# Minibinder variants against an Actinomycetes NUDIX hydrolase

The target was a NUDIX hydrolase from Actinomycetes, possibly a single domain of it.

Target sequence: MVWREYSQQHREAVAAGAPEAKLANSLVVGGSAIVVDDQGRFLLERRRDNGKWGIPGGGMQIGEWFEDCVVREIHEETGLDVRVDRIVGVYSNPSHVMVYADGERRQEFTICCACTIVGGELRASEESLDVAFVAFEDLDALDFHESGRQRITDYLAGGPPVLR

Starting binder sequence: GKGFELIFENSKGEKINLDVIFPPDYENMTDDEVEKFAQIAADQSQNIAEEYGHDLQDIIEQVKGYIEKYKDDPLISLLLNFLLSLLQQ

The predicted pose of the binder on its target:
Amino acid sequence: MVWREYSQQHREAVAAGAPEAKLANSLVVGGSAIVVDDQGRFLLERRRDNGKWGIPGGGMQIGEWFEDCVVREIHEETGLDVRVDRIVGVYSNPSHVMVYADGERRQEFTICCACTIVGGELRASEESLDVAFVAFEDLDALDFHESGRQRITDYLAGGPPVLR
Amino acid sequence: GKGFELIFENSKGEKINLDVIFPPDYENMTDDEVEKFAQIAADQSQNIAEEYGHDLQDIIEQVKGYIEKYKDDPLISLLLNFLLSLLQQ
Repeated sequence: MVWREYSQQHREAVAAGAPEAKLANSLVVGGSAIVVDDQGRFLLERRRDNGKWGIPGGGMQIGEWFEDCVVREIHEETGLDVRVDRIVGVYSNPSHVMVYADGERRQEFTICCACTIVGGELRASEESLDVAFVAFEDLDALDFHESGRQRITDYLAGGPPVLR
Repeated sequence: GKGFELIFENSKGEKINLDVIFPPDYENMTDDEVEKFAQIAADQSQNIAEEYGHDLQDIIEQVKGYIEKYKDDPLISLLLNFLLSLLQQ
């Protein structure tokens, strides 16, 4: 499927009133990272806005390679420098929508990658209450974003990249 | 980024997550811009509830929880109070 044909199919679904098309008017590629330290603990951030823990990540900018998006977001949010090793999965849940002040209603489309720490120093950003490495066994004690739990579970399961 | 999520669940257990995402410079928003943003979030919440059979009362309770959580941020608090008012109409 070429991009032009895909875009046309989406516009036709919106015109026909498809339920998913009513929820969102935008797609932006996002990247997130599974980062594990030498003790097997997962890099998480606690969001200032809702107090929930999750894996770090963010939206791709025009003009950057996707790997550079992942590296940039991890550095901005946590201070760490990482190398992207492989894809864990693609997460494109049409039931997860973000709304913005300008009226953008963005459907989720995120590629989650497994990454290795190559430098930097762990520090919280102004946008987070905390950043930490958390053992898998300790995740159940956290107020943790469900999408992050699924991605960690997929990482731990191993195997080829998942499509979610 | 700054924001909050609203989780809609119907009697069949089907879920829709709505993340309301503030711009990076949200502290510069005027009261009118905050009210407009609250209206956008309210309209989307009502659309989800109508199209998918979700209960707005659960969403109202989530917003009340966020009002307590964000009581120290004047602009997020203002948005949440506008949103609450709109959802209770």

All structures and effects on binding described here were predicted by a model, and none was measured in a laboratory.

## Trial 1: V20T

Binder V20, in strand 2, rested against target V99. With threonine in its place, the design ranked worse than the start. The variant could not be placed on the target with confidence. Threonine is close to valine in size, so the likely cost was a polar hydroxyl in a hydrophobic spot.

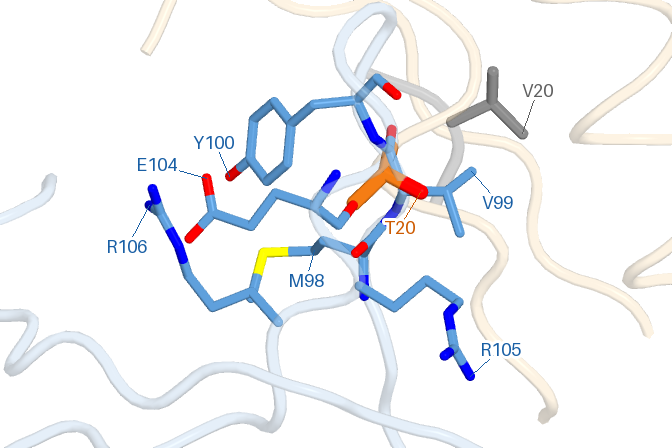
V20T laid onto the earlier design's pose, with the old side chain gray, the new one orange, and target residues including M98, V99 and Y100 blue. Here and below, any dashes link polar atoms that lie close in one sampled model; the text follows the consensus of the predictions, so the two can differ.

## Trial 2: G1K

At the binder's N terminus, G1 only grazed target R47, D49 and E127. Lysine left computed binding about the same, so the start remained the working design. K1 made a backbone hydrogen bond to target R47, and binder E51 came against target K22. A contact at a flexible chain end may have been worth little.

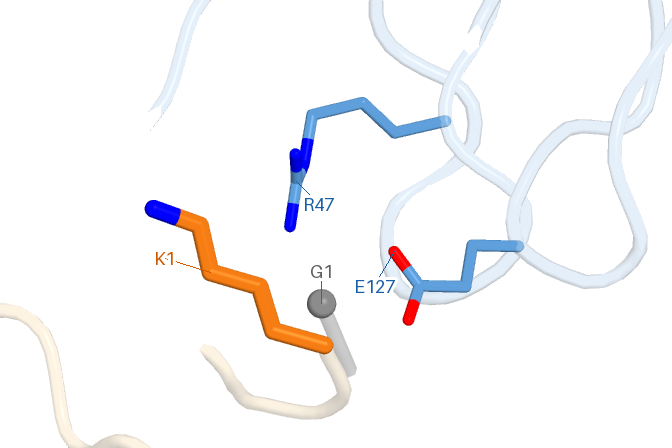
G1K with target R47 and E127.

## Trial 3: F37Q

F37, in binder helix 1, lay against target V99, Y100 and A101. The mutation to glutamine was predicted to be damaging and was dropped. No reliable pose emerged, but a flexible amide was probably a poor substitute for a nonpolar ring on this patch.

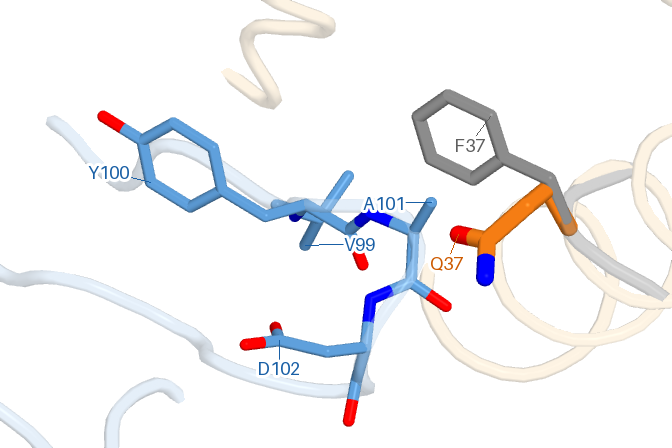
F37Q overlaid on the earlier pose, beside target V99, Y100, A101 and D102.

## Trial 4: I16L

Binder I16, in strand 2, touched target S95. Its isomer leucine ranked about level and was not carried forward. L16 kept that contact, and binder I40 gained one with target G103. The exact branching at position 16 seemed unimportant.

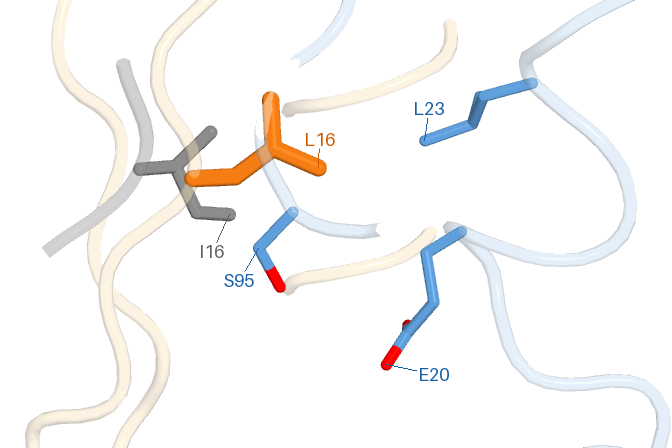
I16L with target E20, L23 and S95.

## Trial 5: I40S

In binder helix 1, I40 made only marginal contact with target Y100, A101 and G103. Computed binding went down with serine, and isoleucine stayed. The variant's placement was uncertain, and the faint original contacts did not explain the loss. Isoleucine may have supported the hydrophobic packing around binder F37, one helical turn away.

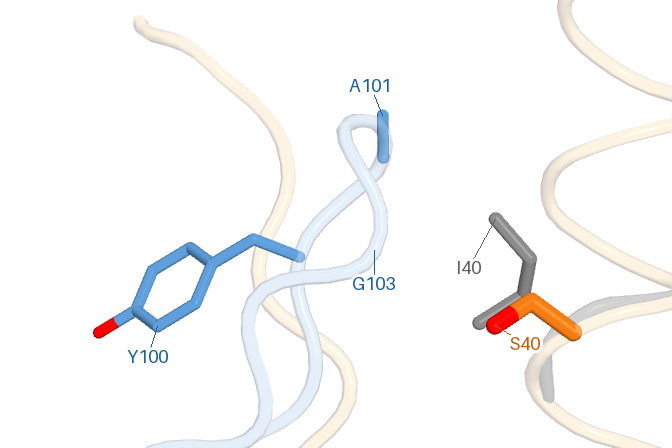
I40S superimposed on the earlier pose, near target Y100, A101 and G103.

## Trial 6: G3S

G3, in binder strand 1, made a backbone hydrogen bond to target D49. The serine variant ranked better and became the working design. S3 also hydrogen-bonded to target D49. A hydroxyl is a good partner for aspartate, and serine is less flexible than glycine in a strand, so either property could have contributed.

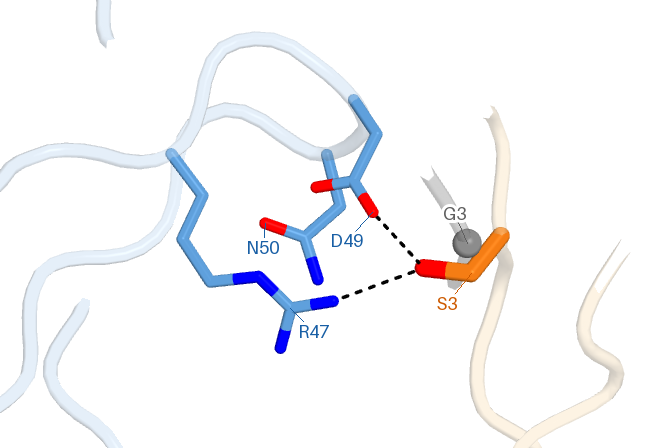
G3S with target R47, D49 and N50.

## Trial 7: V20I

In the design now carrying S3, binder V20 still leaned on target V99. Isoleucine was predicted to be tolerated, without a gain, and valine was retained. Although larger, I20 only skimmed target V99, while binder S3 added packing and a backbone-to-backbone hydrogen bond with target D49. Taken with V20T, this suggested that nonpolar character mattered more here than exact size.

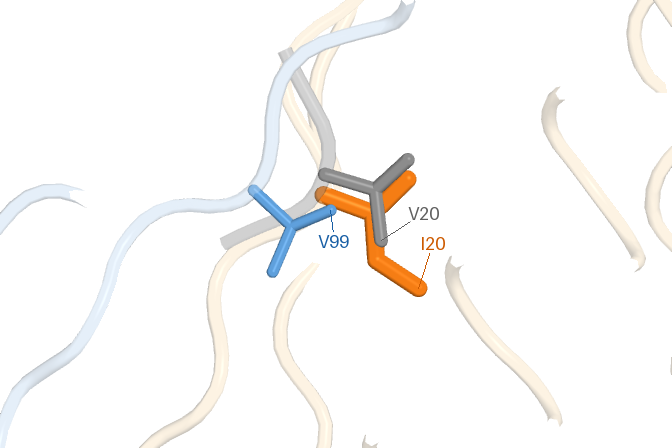
V20I with target V99.

## Trial 8: K69R

Binder K69, in helix 2, scarcely reached target N50 in the working design. Arginine made no real difference to the ranking and was not kept. R69 hydrogen-bonded to the backbone of target N50, and binder S3 gained the same contacts as in trial 7. The new bond may have offered little over a bond to water.

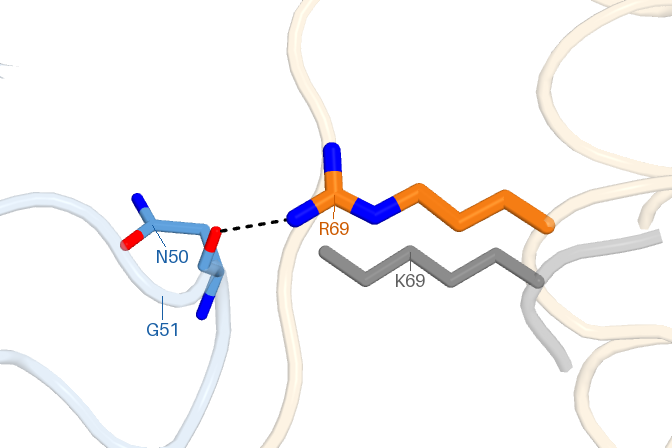
K69R with target N50 and G51.

## Trial 9: E5W

E5, in binder strand 1, formed a salt bridge with target K52. Tryptophan was inferior by the score, so glutamate stayed. W5 lay against target N50, K52 and H145, but the charge pair was gone, as was a distant one between binder E51 and target K22. Bulk apparently did not make up for an acid on this polar surface.

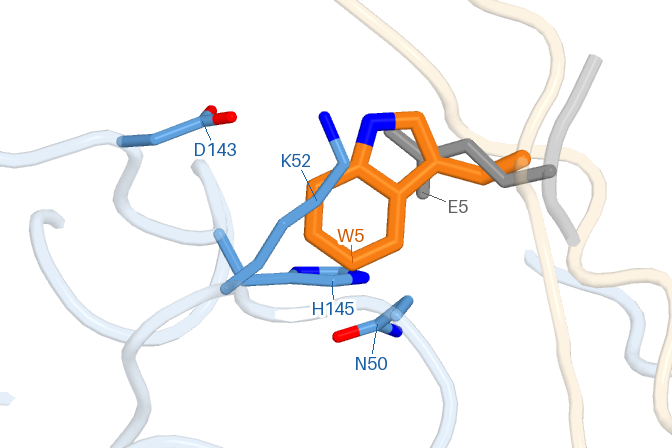
E5W with target N50, K52, D143 and H145.

## Trial 10: N17S

Binder N17, in strand 2, paired its backbone with those of target S95 and V97 and rested on target H96. Serine ranked neither higher nor lower, and the working design was unchanged.

S17 kept only the backbone bond to target V97. Binder D19 lost its hydrogen bond to target H96, and binder I48 lost contact with target L23. Gains elsewhere may have offset this, as binder S3 added bonds to target D49 and N50, and binder E5 met target H145.

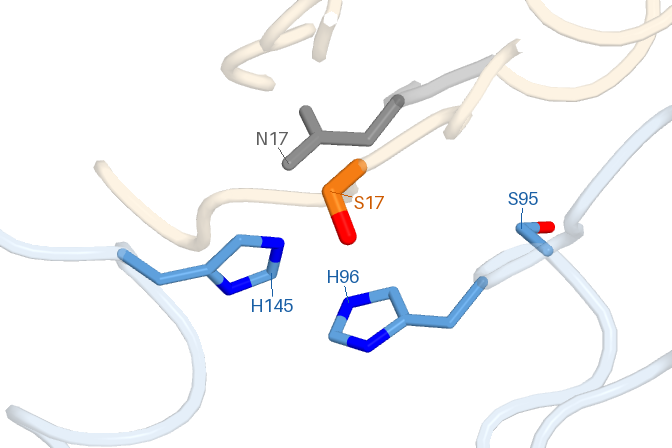
N17S with target S95, H96 and H145.

## Trial 11: I40T

Threonine replaced binder I40, which sat at the fringe of target Y100, A101 and G103. The variant ranked lower and was set aside. T40 contacted target V99, while the salt bridge between binder E51 and target K22 disappeared. Threonine retains isoleucine's beta branching, so the results for serine and threonine together pointed to a need for hydrophobic bulk.

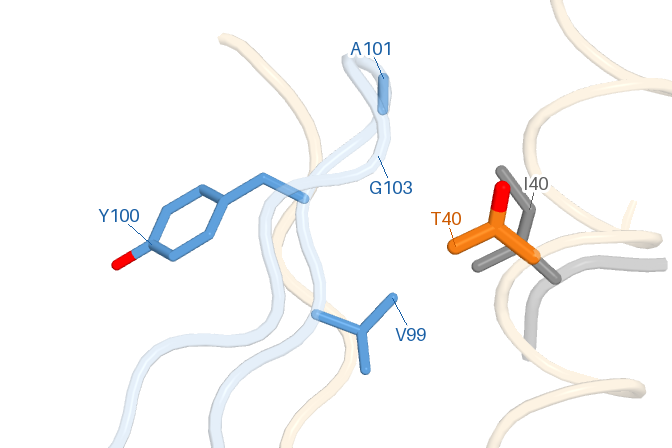
I40T with target V99, Y100, A101 and G103.

## Trial 12: F37Y

This mutation added a hydroxyl to binder F37, whose ring lay on target Y100 and A101 in the working design. Computed binding went down sharply, and phenylalanine was retained. The prediction gave no dependable pose. Possibly the hydroxyl lacked room or a hydrogen-bond partner. Like F37Q, the result suggested that this site accepted polar groups poorly.

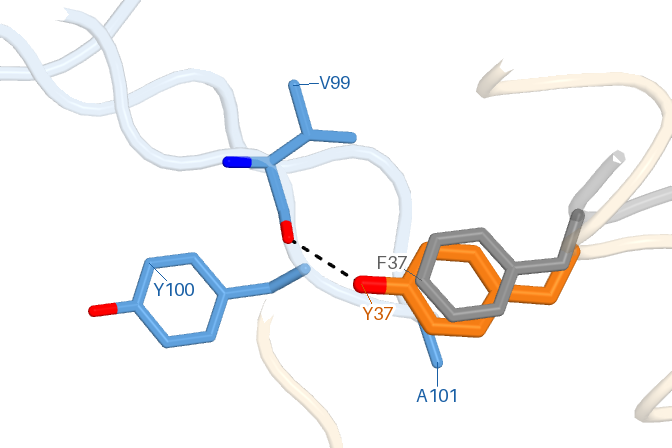
F37Y laid onto the earlier pose, with target V99, Y100 and A101.

## Trial 13: E51N

E51, in binder helix 1, held a salt bridge with target K22. Asparagine was predicted to be advantageous and joined S3 in the working design.

N51 itself only brushed target A21. However, binder N47 now packed against that alanine, and binder Y52 hydrogen-bonded to its backbone. The benefit was probably indirect, with a shorter, neutral side chain letting its neighbours settle against the target.

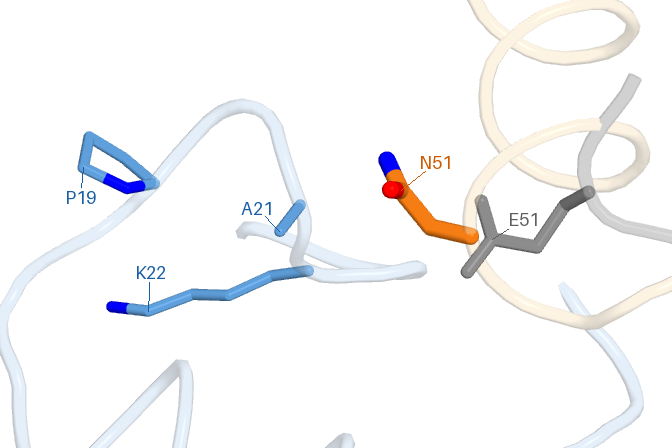
E51N with target P19, A21 and K22.

## Trial 14: I16A

Binder I16 touched both target L23 and S95 in the updated working design. Trimming it to alanine left computed binding essentially unchanged, and the mutation was not adopted.

A16 still met target S95, but the pose shifted. Binder E5 gained packing with target K52 and a hydrogen bond to target H145, and binder K15 reached target E146. Meanwhile, binder D19 and Q44 lost their hydrogen bonds to target H96 and L23, respectively, and binder N47 no longer packed against target A21. As with I16L, the side chain seemed replaceable, although here rearrangement may have compensated.

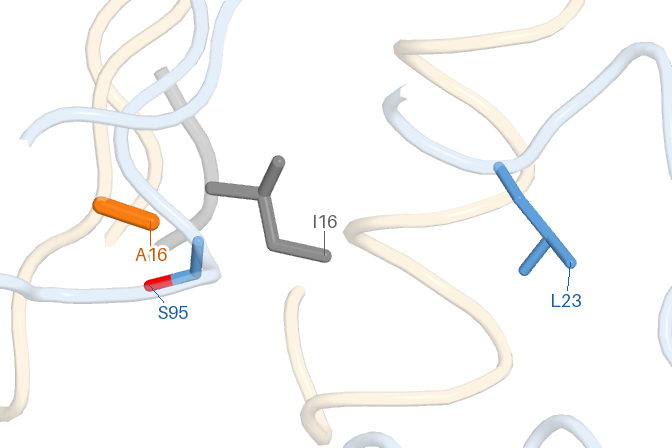
I16A with target L23 and S95.

## Trial 15: N51M

Binder N51, in light contact with target A21, was changed to methionine. The variant ranked far worse, so asparagine stayed.

M51 packed against target P19, K22 and L23, and binder Q44 against target V99. Yet the contacts of binder N47 and Y52 with target A21 that had arrived with E51N were lost, and binder I16 parted from target L23. Both glutamate and methionine engaged target K22 and ranked below asparagine, suggesting that a long side chain here kept its neighbours from a better fit.

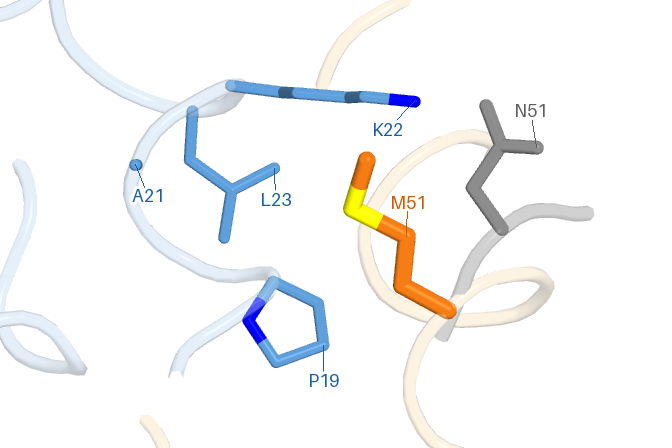
N51M with target P19, A21, K22 and L23.

## Trial 16: N17E

Glutamate replaced binder N17, which lay on target H96 and shared backbone hydrogen bonds with target S95 and V97. This variant was far superior by the score and became the working design.

E17 preserved those contacts and added hydrogen bonds to target H96 and H145. Binder E5 traded its salt bridge with target K52 for packing and bonded to target H145. Binder I40 came against target A101, while binder L18 lost contact with target V97. The longer, acidic side chain probably helped by linking histidines from separate target segments, which neither asparagine nor serine had done.

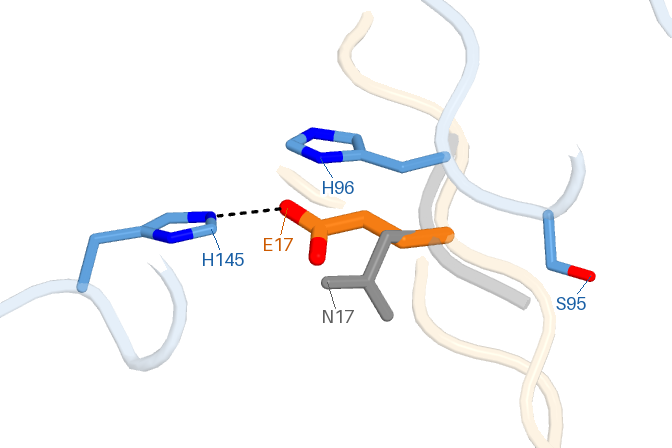
N17E with target S95, H96 and H145.

## Final design: G3S, N17E and E51N

The best design carried these three mutations. It ranked far better than the start, and its interface was predicted with confidence.

Final binder sequence: GKSFELIFENSKGEKIELDVIFPPDYENMTDDEVEKFAQIAADQSQNIAENYGHDLQDIIEQVKGYIEKYKDDPLISLLLNFLLSLLQQ

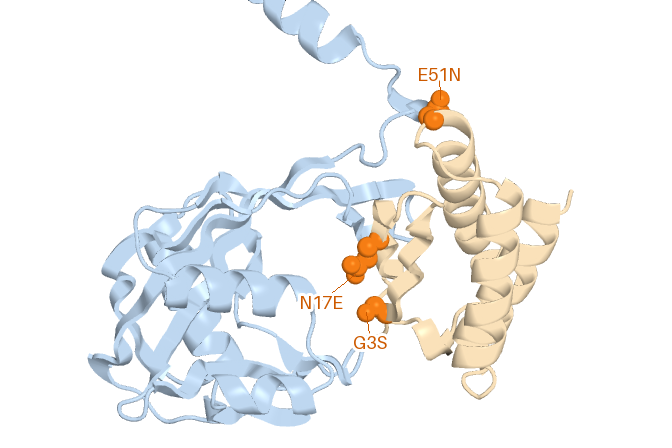
The whole final complex, with the target pale blue, the binder pale orange, and side chains that differ from the start as orange spheres.

## What the predictions favored

The modelled interface centred on strand pairing, in which binder E17, D19 and I21 made backbone hydrogen bonds along target S95, V97 and V99. The predictions favored glutamate at binder position 17, within reach of target H96 and H145. Position 16 was permissive, accepting leucine or alanine.

Around target V99, Y100 and A101, they favored nonpolar binder side chains: phenylalanine at 37, isoleucine at 40, and valine or isoleucine at 20. Every more polar replacement at these positions lowered computed binding, even where direct contact had been slight.

Near target D49, K52 and H145, polar partners were preferred, with serine ahead of glycine at binder position 3 and glutamate ahead of tryptophan at 5. Along target E20 to L23, binder Q44, N47 and Y52 supplied hydrogen bonds to the backbone, and binder I48 packed against target L23. That arrangement fared best with the short, neutral asparagine at binder position 51, and the predictions argued against longer residues there, particularly methionine.